Editing a minibinder against a DUF1667 protein

The target was a DUF1667 domain-containing protein from Eubacteriales.

Target sequence: MEKKELICVGCPLGCVVNVELEEGVIKNISGYSCKRGVTYAQKEITNPARIVTSTIKVEGGEKPLVSVKTKQNVPKNSIFQCMDDIRNVVARAPITAGDVLIENVAETGVEVVATKDVGIDVGTST

Starting binder sequence: SPSEEELKELGRAVALSVAKEYGVEDPDMLAKLEKLGEEIAIAFDDPDEVSDAVYNNAYMEIR

Computed backbone of the complex, before any changes:
Amino acid sequence: MEKKELICVGCPLGCVVNVELEEGVIKNISGYSCKRGVTYAQKEITNPARIVTSTIKVEGGEKPLVSVKTKQNVPKNSIFQCMDDIRNVVARAPITAGDVLIENVAETGVEVVATKDVGIDVGTST
Amino acid sequence: SPSEEELKELGRAVALSVAKEYGVEDPDMLAKLEKLGEEIAIAFDDPDEVSDAVYNNAYMEIR
């Protein structure tokens, strides 16, 4: 009997979801407050591909971070490496939504793209 | 649509929820995680994206 504890990311409460496994088969899911918690736990356990959402540091920008996402789903077992790659990148302003900031994240062949604009910080140029 | 302050509050709450999951009680780390949650939150307009991004980054800080 394996037991896993997951935090649901489907709502701001961050409910803790407990999953019990036997030989890789889900036997029980508990601790959830809503259906999203059950769905999330099932996806995490079956190792589904999904979009990774995060931020990248911006130098010279109006904001210190830019929102990013993987352009396509990445396998669950690659998400940790995706996050590690993302956290080690620094982009330079200006950034435009759609800009490719990582071409091949975690060697998955998937791009990481900016999802918002970040303009140049003009307050420091003088 | 949520205000910037509402998104920051969400970011803080998600970061602290992750800390709670992993038994983090160090006040300095909790303050760091709250600040991280706030900083990430202002990069987004969508609460679901805030929750996702803050969770991912808080977990990376704790592991």
């Amino acid at each position: 009997m394996e037991k896993k504890e997951l935090i649901c990311v489907g709502c701001p409460l961050g409910c803790v979801v407990n999953v019990e496994l036997e030989e890789g088969v889900i036997k029980n899911i508990s601790g959830y407050s809503c259906k999203r918690g059950v769905t999330y736990a099932q996806k995490e356990i079956t190792n589904p591909a999904r979009i990774v959402t995060s931020t990248i540091k911006v130098e010279g920008g109006e904001k210190p971070l830019v929102s990013v996402k993987t352009k396509q789903n990445v396998p669950k077992n690659s998400i940790f490496q995706c996050m590690d790659d993302i956290r080690n990148v620094v982009a330079r302003a200006p950034i435009t939504a759609g800009d490719v900031l990582i071409e091949n994240v975690a060697e998955t062949g998937v791009e990481v793209v900016a999802t918002k604009d970040v303009g140049i910080d003009v307050g420091t140029s003088t | 649509s949520p205000s910037e302050e509402e998104l920051k509050e969400l970011g803080r709450a998600v970061a602290l929820s992750v800390a709670k999951e992993y038994g983090v009680e160090d006040p300095d780390m909790l303050a760091k995680l709250e600040k991280l949650g706030e900083e990430i939150a202002i990069a987004f307009d969508d609460p679901d994206e805030v929750s996702d991004a803050v969770y991912n980054n808080a977990y990376m800080e704790i592991r």

Every structure and effect described here came from a model that predicts complexes and rates their interfaces, and none was measured.

The first step made three edits to the binder, Phe44Met, Glu49Lys and Asn57Asp, and the modelled interaction became much weaker. In the starting binder, loop residue Phe44 lay against target Thr53, Thr55 and Ser67. On helix 3, Glu49 grazed target Thr53 and Asn57 hydrogen-bonded to target Ser54. The variant could not be placed reliably on the target, so there were no new contacts to show which edit mattered. The starting design remained the parent sequence, from which the next variant was made and against which it was judged.

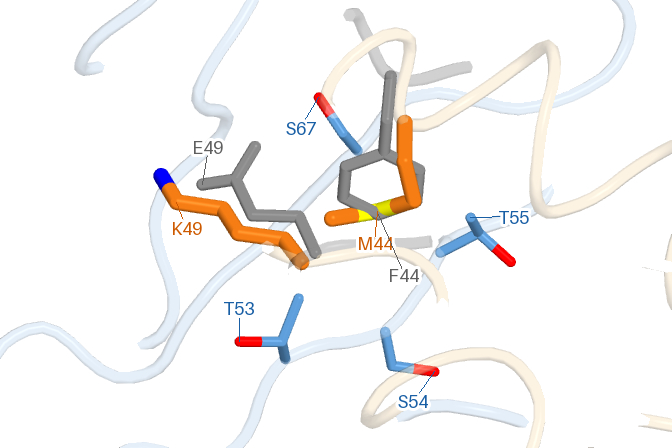
Phe44Met and Glu49Lys laid onto the earlier pose, with old side chains gray, new ones orange, and target Thr53, Ser54, Thr55 and Ser67 blue. These views use one predicted model apiece and draw its polar contacts as dashes; the discussion ignores those that don't recur across predictions.

Step 2 paired Ser17Ala with Glu21Lys in helix 1 and was predicted to improve binding. Ser17 had only brushed target Ile7 and Gly14, whereas alanine settled against target Val9. Lys21 kept the glutamate's contact with target Ile7 and added a hydrogen bond to target Tyr40. A methyl group suits a nonpolar neighbor, and lysine can pack with its stem while bonding through its tip, so either edit may have helped. Both entered the parent sequence.

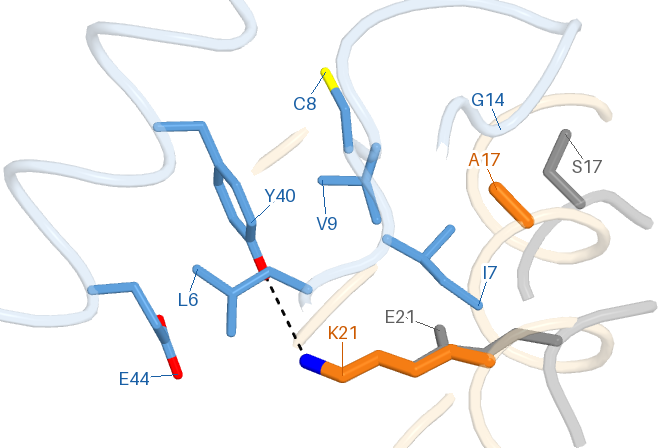
Glu21Lys and Ser17Ala near target Ile7, Val9, Gly14 and Tyr40.

In step 3, Ile40Ala, Tyr55Gln and Arg63Tyr together were computed to be highly unfavorable. Ala40, like isoleucine, hardly reached target Thr55 and Leu65, and Gln55 still met target Val9. Tyr63 lost the arginine's packing against target Phe80, and the salt bridge from binder Glu61 to target Arg87 disappeared. These losses along one target helix may have outweighed new contacts with target Ser67 and Thr55, but no edit could be singled out. None was kept.

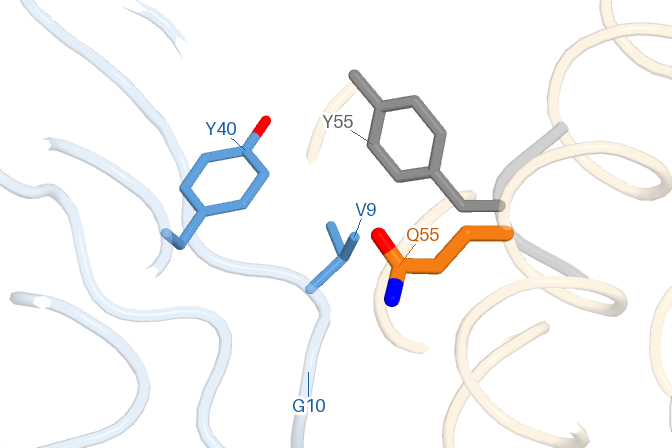
Tyr55Gln beside target Val9, Gly10 and Tyr40.

Asn56Met, alone in step 4, left predicted binding about the same. The helix 3 asparagine had hydrogen-bonded to the backbone of target Thr53 and rested against target Met83. Methionine retained only the Met83 contact, and binder Met60 came away from target Asp84. Perhaps a more hydrophobic partner for Met83 made up for the missing bond. The parent sequence kept Asn56.

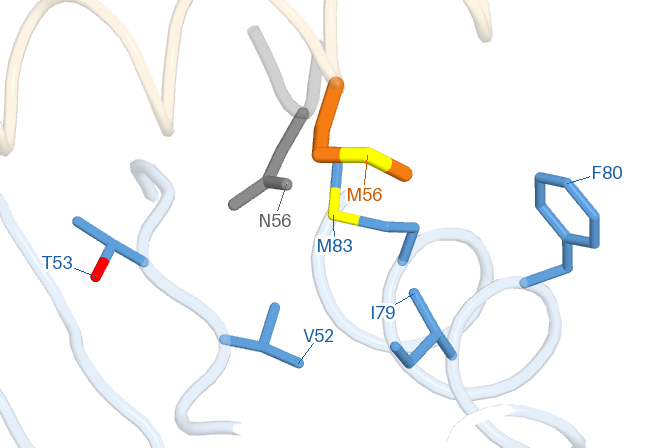
Asn56Met among target Val52, Thr53, Phe80 and Met83.

Step 5 combined Lys21Arg, Phe44Trp and Met60His, a set expected to reduce affinity. Arg21 held neither target Ile7 nor Tyr40. Trp44 gave up target Thr55 but reached Val68 and Thr115 and bonded to the Ser54 backbone, while His60 lost target Phe80 and gained a hydrogen bond to Asp84. The binder also shifted, and among the contacts it shed were its Asp45 salt bridge to target Lys116 and its Ala13 packing against target Pro12. The new hydrogen bonds apparently did not pay for this rearrangement, and the edits were dropped.

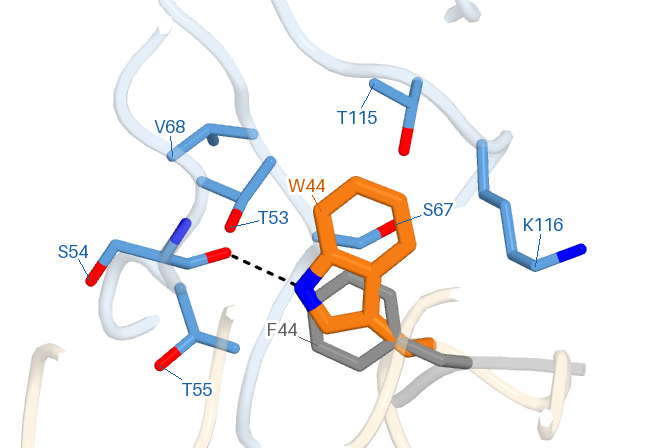
Phe44Trp with target Thr53, Ser54, Ser67, Val68 and Thr115.

With Ala17Gly, Lys20Gln and Ile40Phe, step 6 was predicted to impair binding severely. In the parent sequence, Ala17 met target Val9, Lys20 bonded to the backbone of target Leu13, and Ile40 skimmed target Thr55 and Leu65. No trustworthy arrangement emerged for the variant, which was discarded. Glycine tends to loosen helices and phenylalanine needs more room than isoleucine, but these were only possible causes.

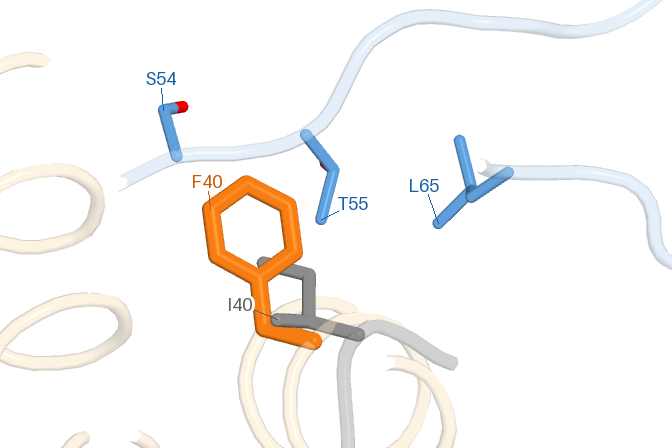
Ile40Phe near target Ser54, Thr55 and Leu65.

Step 7 tested Phe44Leu by itself, and the modelled interaction got weaker. The ring's packing against target Thr53, Thr55 and Ser67 gave way to glancing contacts. Binder Asp45 lost its salt bridge to target Lys116, and binder Ala53 lifted off target Thr53 and Ser54. Despite gains at target Leu65 and Arg87, the branched leucine seemed to seat this region less well than the flat ring. Binder Arg63 also came close to the like charge of target Arg87. Phe44 stayed.

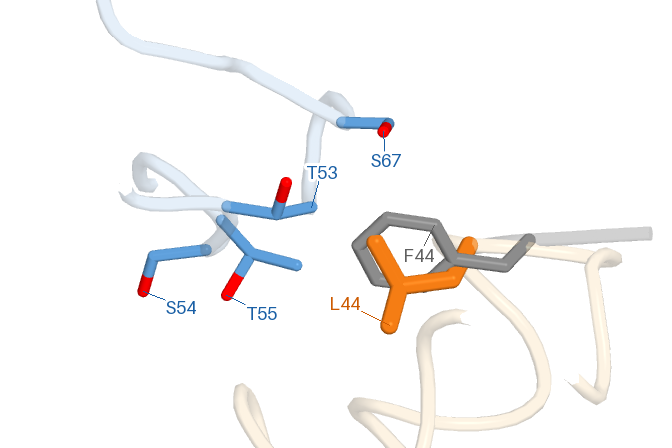
Phe44Leu with target Thr53, Ser54, Thr55 and Ser67.

Ala13Gln and Ala43Ser, in step 8, were computed to be unfavorable. Gln13 lay against target Pro12 as alanine had, and position 43 remained at the fringe of target Thr55, Leu65, Ser67 and Lys116. The only other difference was a new backbone hydrogen bond from binder Met60 to target Arg87. The contacts did not explain the decline, and both alanines were retained.

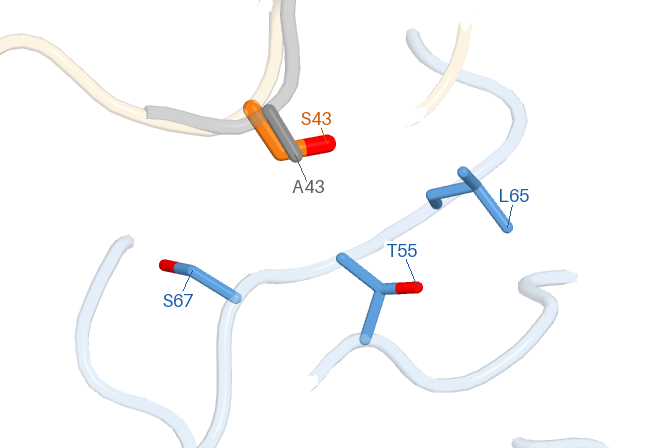
Ala43Ser beside target Thr55, Leu65 and Ser67.

Step 9 made the single edit Glu61Asp, which was expected to enhance affinity. Both acids, near the end of helix 3, formed a salt bridge with target Arg87. Aspartate is shorter by one methylene and may have held the same charge pair with better geometry or less loss of flexibility, although the contacts alone showed no difference. Asp61 joined the parent sequence.

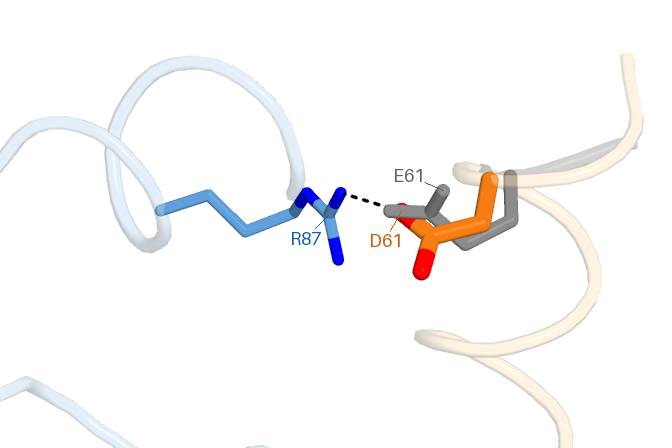
Glu61Asp with target Arg87.

Ile42Leu, Phe44Leu and Arg63Phe came together in step 10 and greatly weakened the modelled interaction. Position 42 lost its faint contact with target Lys63, and Leu44 kept only target Thr53 among the ring's partners. Binder Glu49 also came to rest on Thr53, while neither side chain at 63 engaged the target consistently in this comparison. Given step 7, Phe44Leu probably contributed, though it need not explain the whole drop. The parent sequence was unchanged.

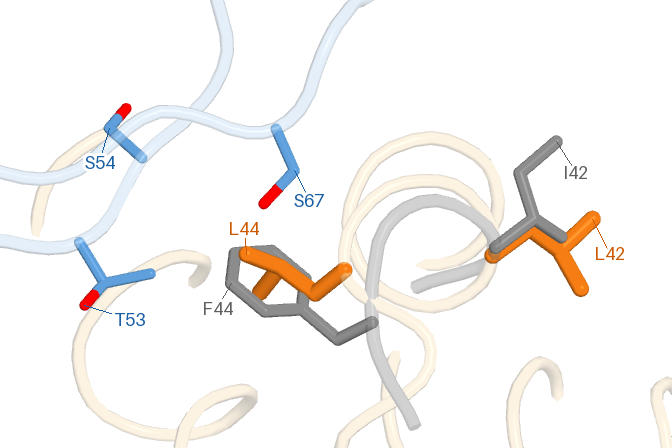
Phe44Leu and Ile42Leu near target Thr53, Ser54 and Ser67, with the old binder laid onto the new pose.

Step 11 brought Glu9Arg, Ala31Arg and Ile42Leu, and predicted binding improved. Position 9 in helix 1 and position 31 in helix 2 had no lasting contact with the target before or after, and Leu42 merely grazed target Lys63, as isoleucine had. Direct contacts thus offered no explanation. The added positive charge or a change in helix stability might have acted indirectly. All three edits were carried forward.

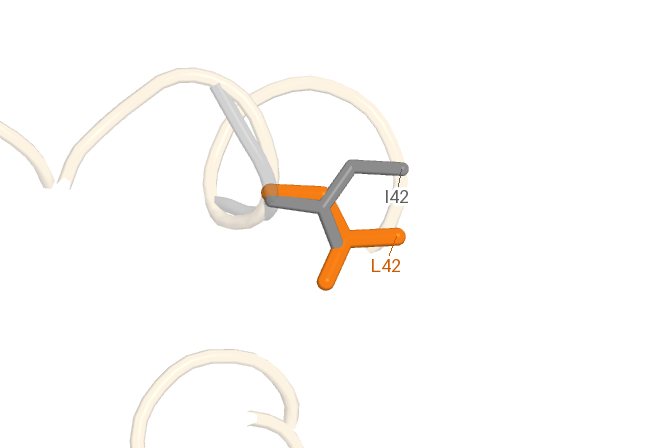
Ile42Leu, with the old binder laid onto the new pose and no target residue near enough to draw.

In step 12, Phe44Ser was computed to be roughly neutral. Serine gave up the ring's packing against target Thr53, Thr55 and Ser67 and touched Lys116 instead. Its binder neighbors picked up contacts: Ile40 with target Thr55, Ala43 with target Val66, and Glu49 through a hydrogen bond to target Ser67. A small residue may have let them close in where leucine did not, so the ring was not indispensable. With no gain, the parent sequence kept Phe44.

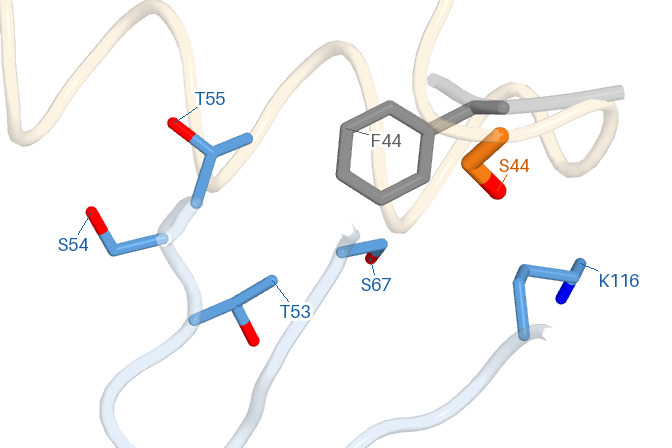
Phe44Ser among target Thr53, Thr55, Ser67 and Lys116.

Asp52Asn and Ala53Ile, the edits of step 13, were expected to reduce affinity sharply. In helix 3, Asp52 had only skirted target Thr53, while Ala53 sat directly against the target strand at Thr53 and Ser54. Isoleucine may have been too bulky for a space that fitted a methyl group. However, the model found no dependable placement for the variant, and the lost charge could also have mattered. Neither edit was adopted.

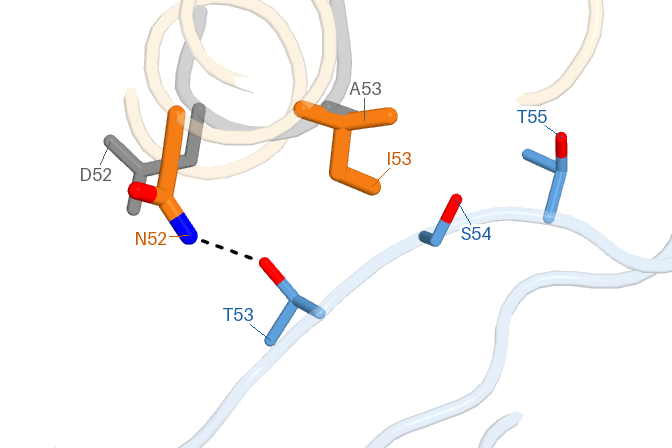
Ala53Ile and Asp52Asn beside target Thr53, Ser54 and Thr55.

Step 14 introduced Glu39Met and Asn57Trp, with a strongly unfavorable computed effect. Met39 packed against target Leu65, which glutamate had scarcely reached. Asn57 had hydrogen-bonded to target Ser54 and Arg87, whereas tryptophan bonded to target Ser54 and Thr55 and leaned on Met83 and Arg87. The richer contacts did not account for the result, though the ring's bulk or the lost bond to Arg87 may have been costly. The pair was set aside.

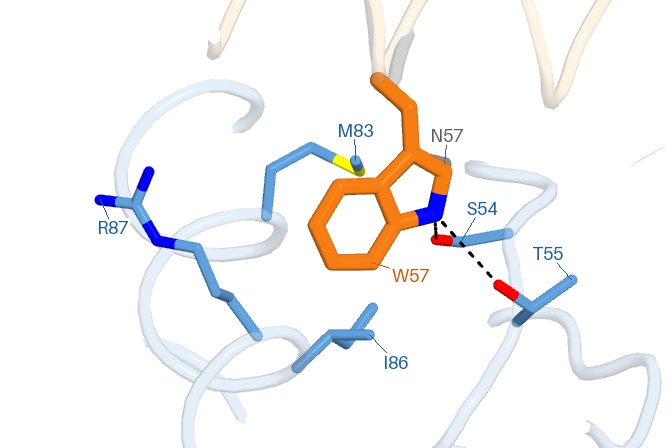
Asn57Trp among target Ser54, Thr55, Met83 and Arg87.

Glu39Trp followed in step 15 and was predicted to impair binding. From helix 2, tryptophan spread over target Pro64 and Leu65, and binder Asn57 gained a backbone hydrogen bond to target Arg87. Again, added packing brought no benefit. Both hydrophobic replacements at 39 removed a negative charge near target Lys63, which might have mattered, although no salt bridge was seen there. Glu39 remained.

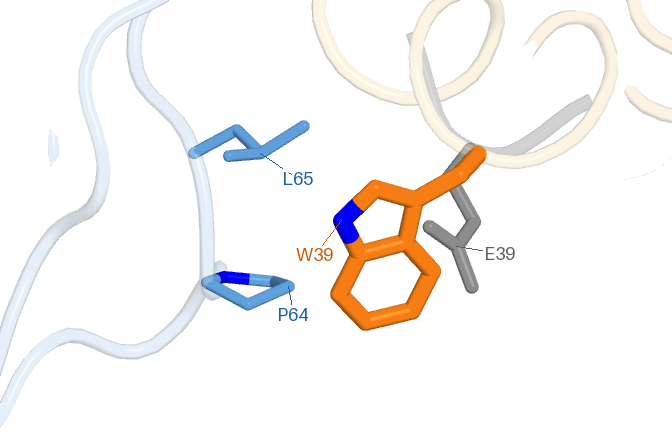
Glu39Trp with target Pro64 and Leu65.

After Ser51Leu and Tyr55Pro in step 16, the modelled interaction was weaker. Both original helix 3 residues had packed against target Val9, and Ser51 had also hydrogen-bonded to its backbone. Leu51 met target Arg36 instead, Pro55 found no stable partner, and the binder shifted, taking its Ala53 off target Ser54. The lost hold on Val9 and proline's tendency to distort helices were both plausible causes. The edits were not kept.

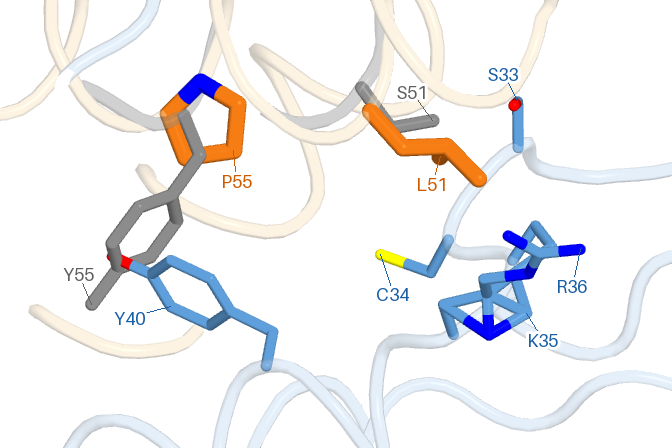
Ser51Leu and Tyr55Pro near target Cys34, Arg36 and Tyr40, with the old binder laid onto the new pose.

Step 17 joined Ile40Ser with Tyr55Met and was expected to reduce affinity greatly. Ser40 remained marginal to target Thr55 and Leu65, while Met55 lost the tyrosine's contact with target Val9. Binder Met60 and Arg63 left target Phe80 as binder Tyr59 met it, and binder Asn57 traded its hydrogen bond to target Arg87 for one to Thr55. Such scattered changes suggested that helix 3 sat differently, perhaps because Ile40 or Tyr55 had supported it. The parent sequence stood.

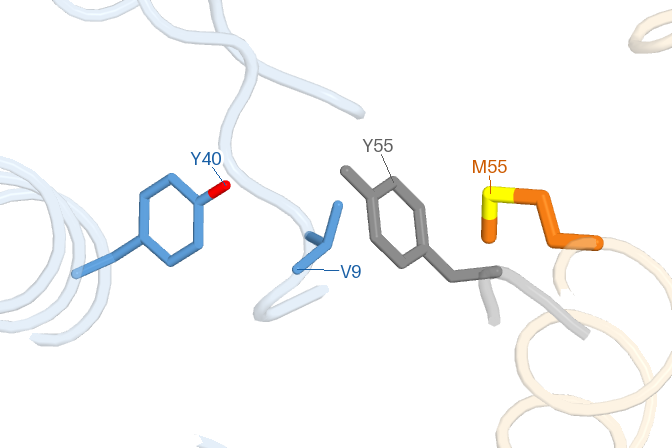
Tyr55Met beside target Val9 and Tyr40.

Ala13Glu, in step 18, made little difference to predicted binding. Glutamate lost the alanine's packing against target Pro12, while binder Tyr59 gained a contact with target Phe80. Either the Pro12 contact was worth little or the new one offset it. Ala13 was retained.

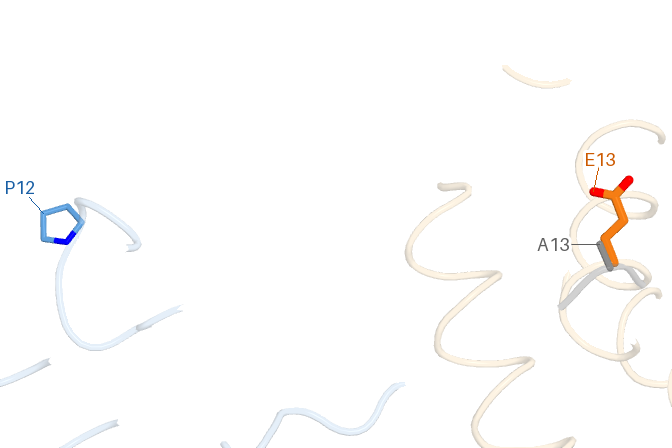
Ala13Glu with target Pro12.

The best design was the parent sequence established in step 11, carrying Glu9Arg, Ser17Ala, Glu21Lys, Ala31Arg, Ile42Leu and Glu61Asp. Its modelled interaction was much stronger than that of the starting binder, and its interface was predicted with confidence.

Final binder sequence: SPSEEELKRLGRAVALAVAKKYGVEDPDMLRKLEKLGEEIALAFDDPDEVSDAVYNNAYMDIR

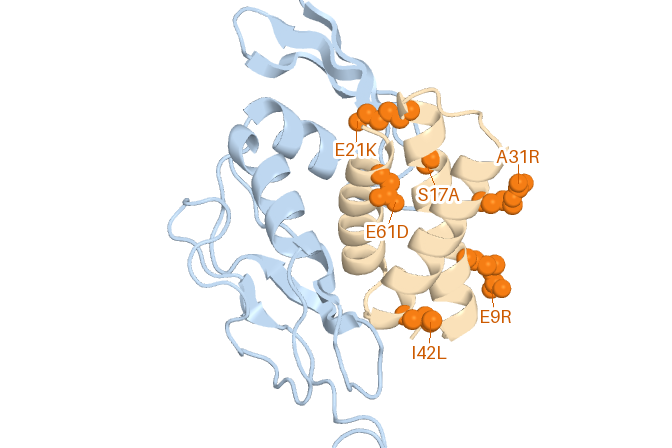
The whole final complex, with the target pale blue, the binder pale orange and the side chains that differ from the start as orange spheres.

The predictions favored a binder whose helix 3 carried most of the interface. Against the target strand at Thr53 and Ser54, they favored a small Ala53 and the compact hydrogen-bonding side chains of Asn56 and Asn57, though methionine was tolerated at 56. Against the target helix bearing Phe80, Met83 and Arg87, the best design placed a flexible, hydrophobic Met60 and a short acid, Asp61, the only gain traced to a single edit. Around target Ile7 and Val9, the predictions favored Ala17 and Lys21 as a pair, along with a small polar Ser51 and an aromatic Tyr55. Binder Asp45 and Asp48 supplied negative charges for target Lys116 and Arg36. At binder position 44, phenylalanine covered target Thr53, Thr55 and Ser67, yet serine did about as well.

The clearest things to avoid in the binder were leucine at 44 and tryptophan at 39, each computed to be unfavorable alone. Bulky residues at 53 or 57 and replacements of Ile40 or Tyr55 were also disfavored, but were only tried alongside other edits. Overall, the predictions favored close-fitting side chains and matched charges over larger residues that simply touched more of the target.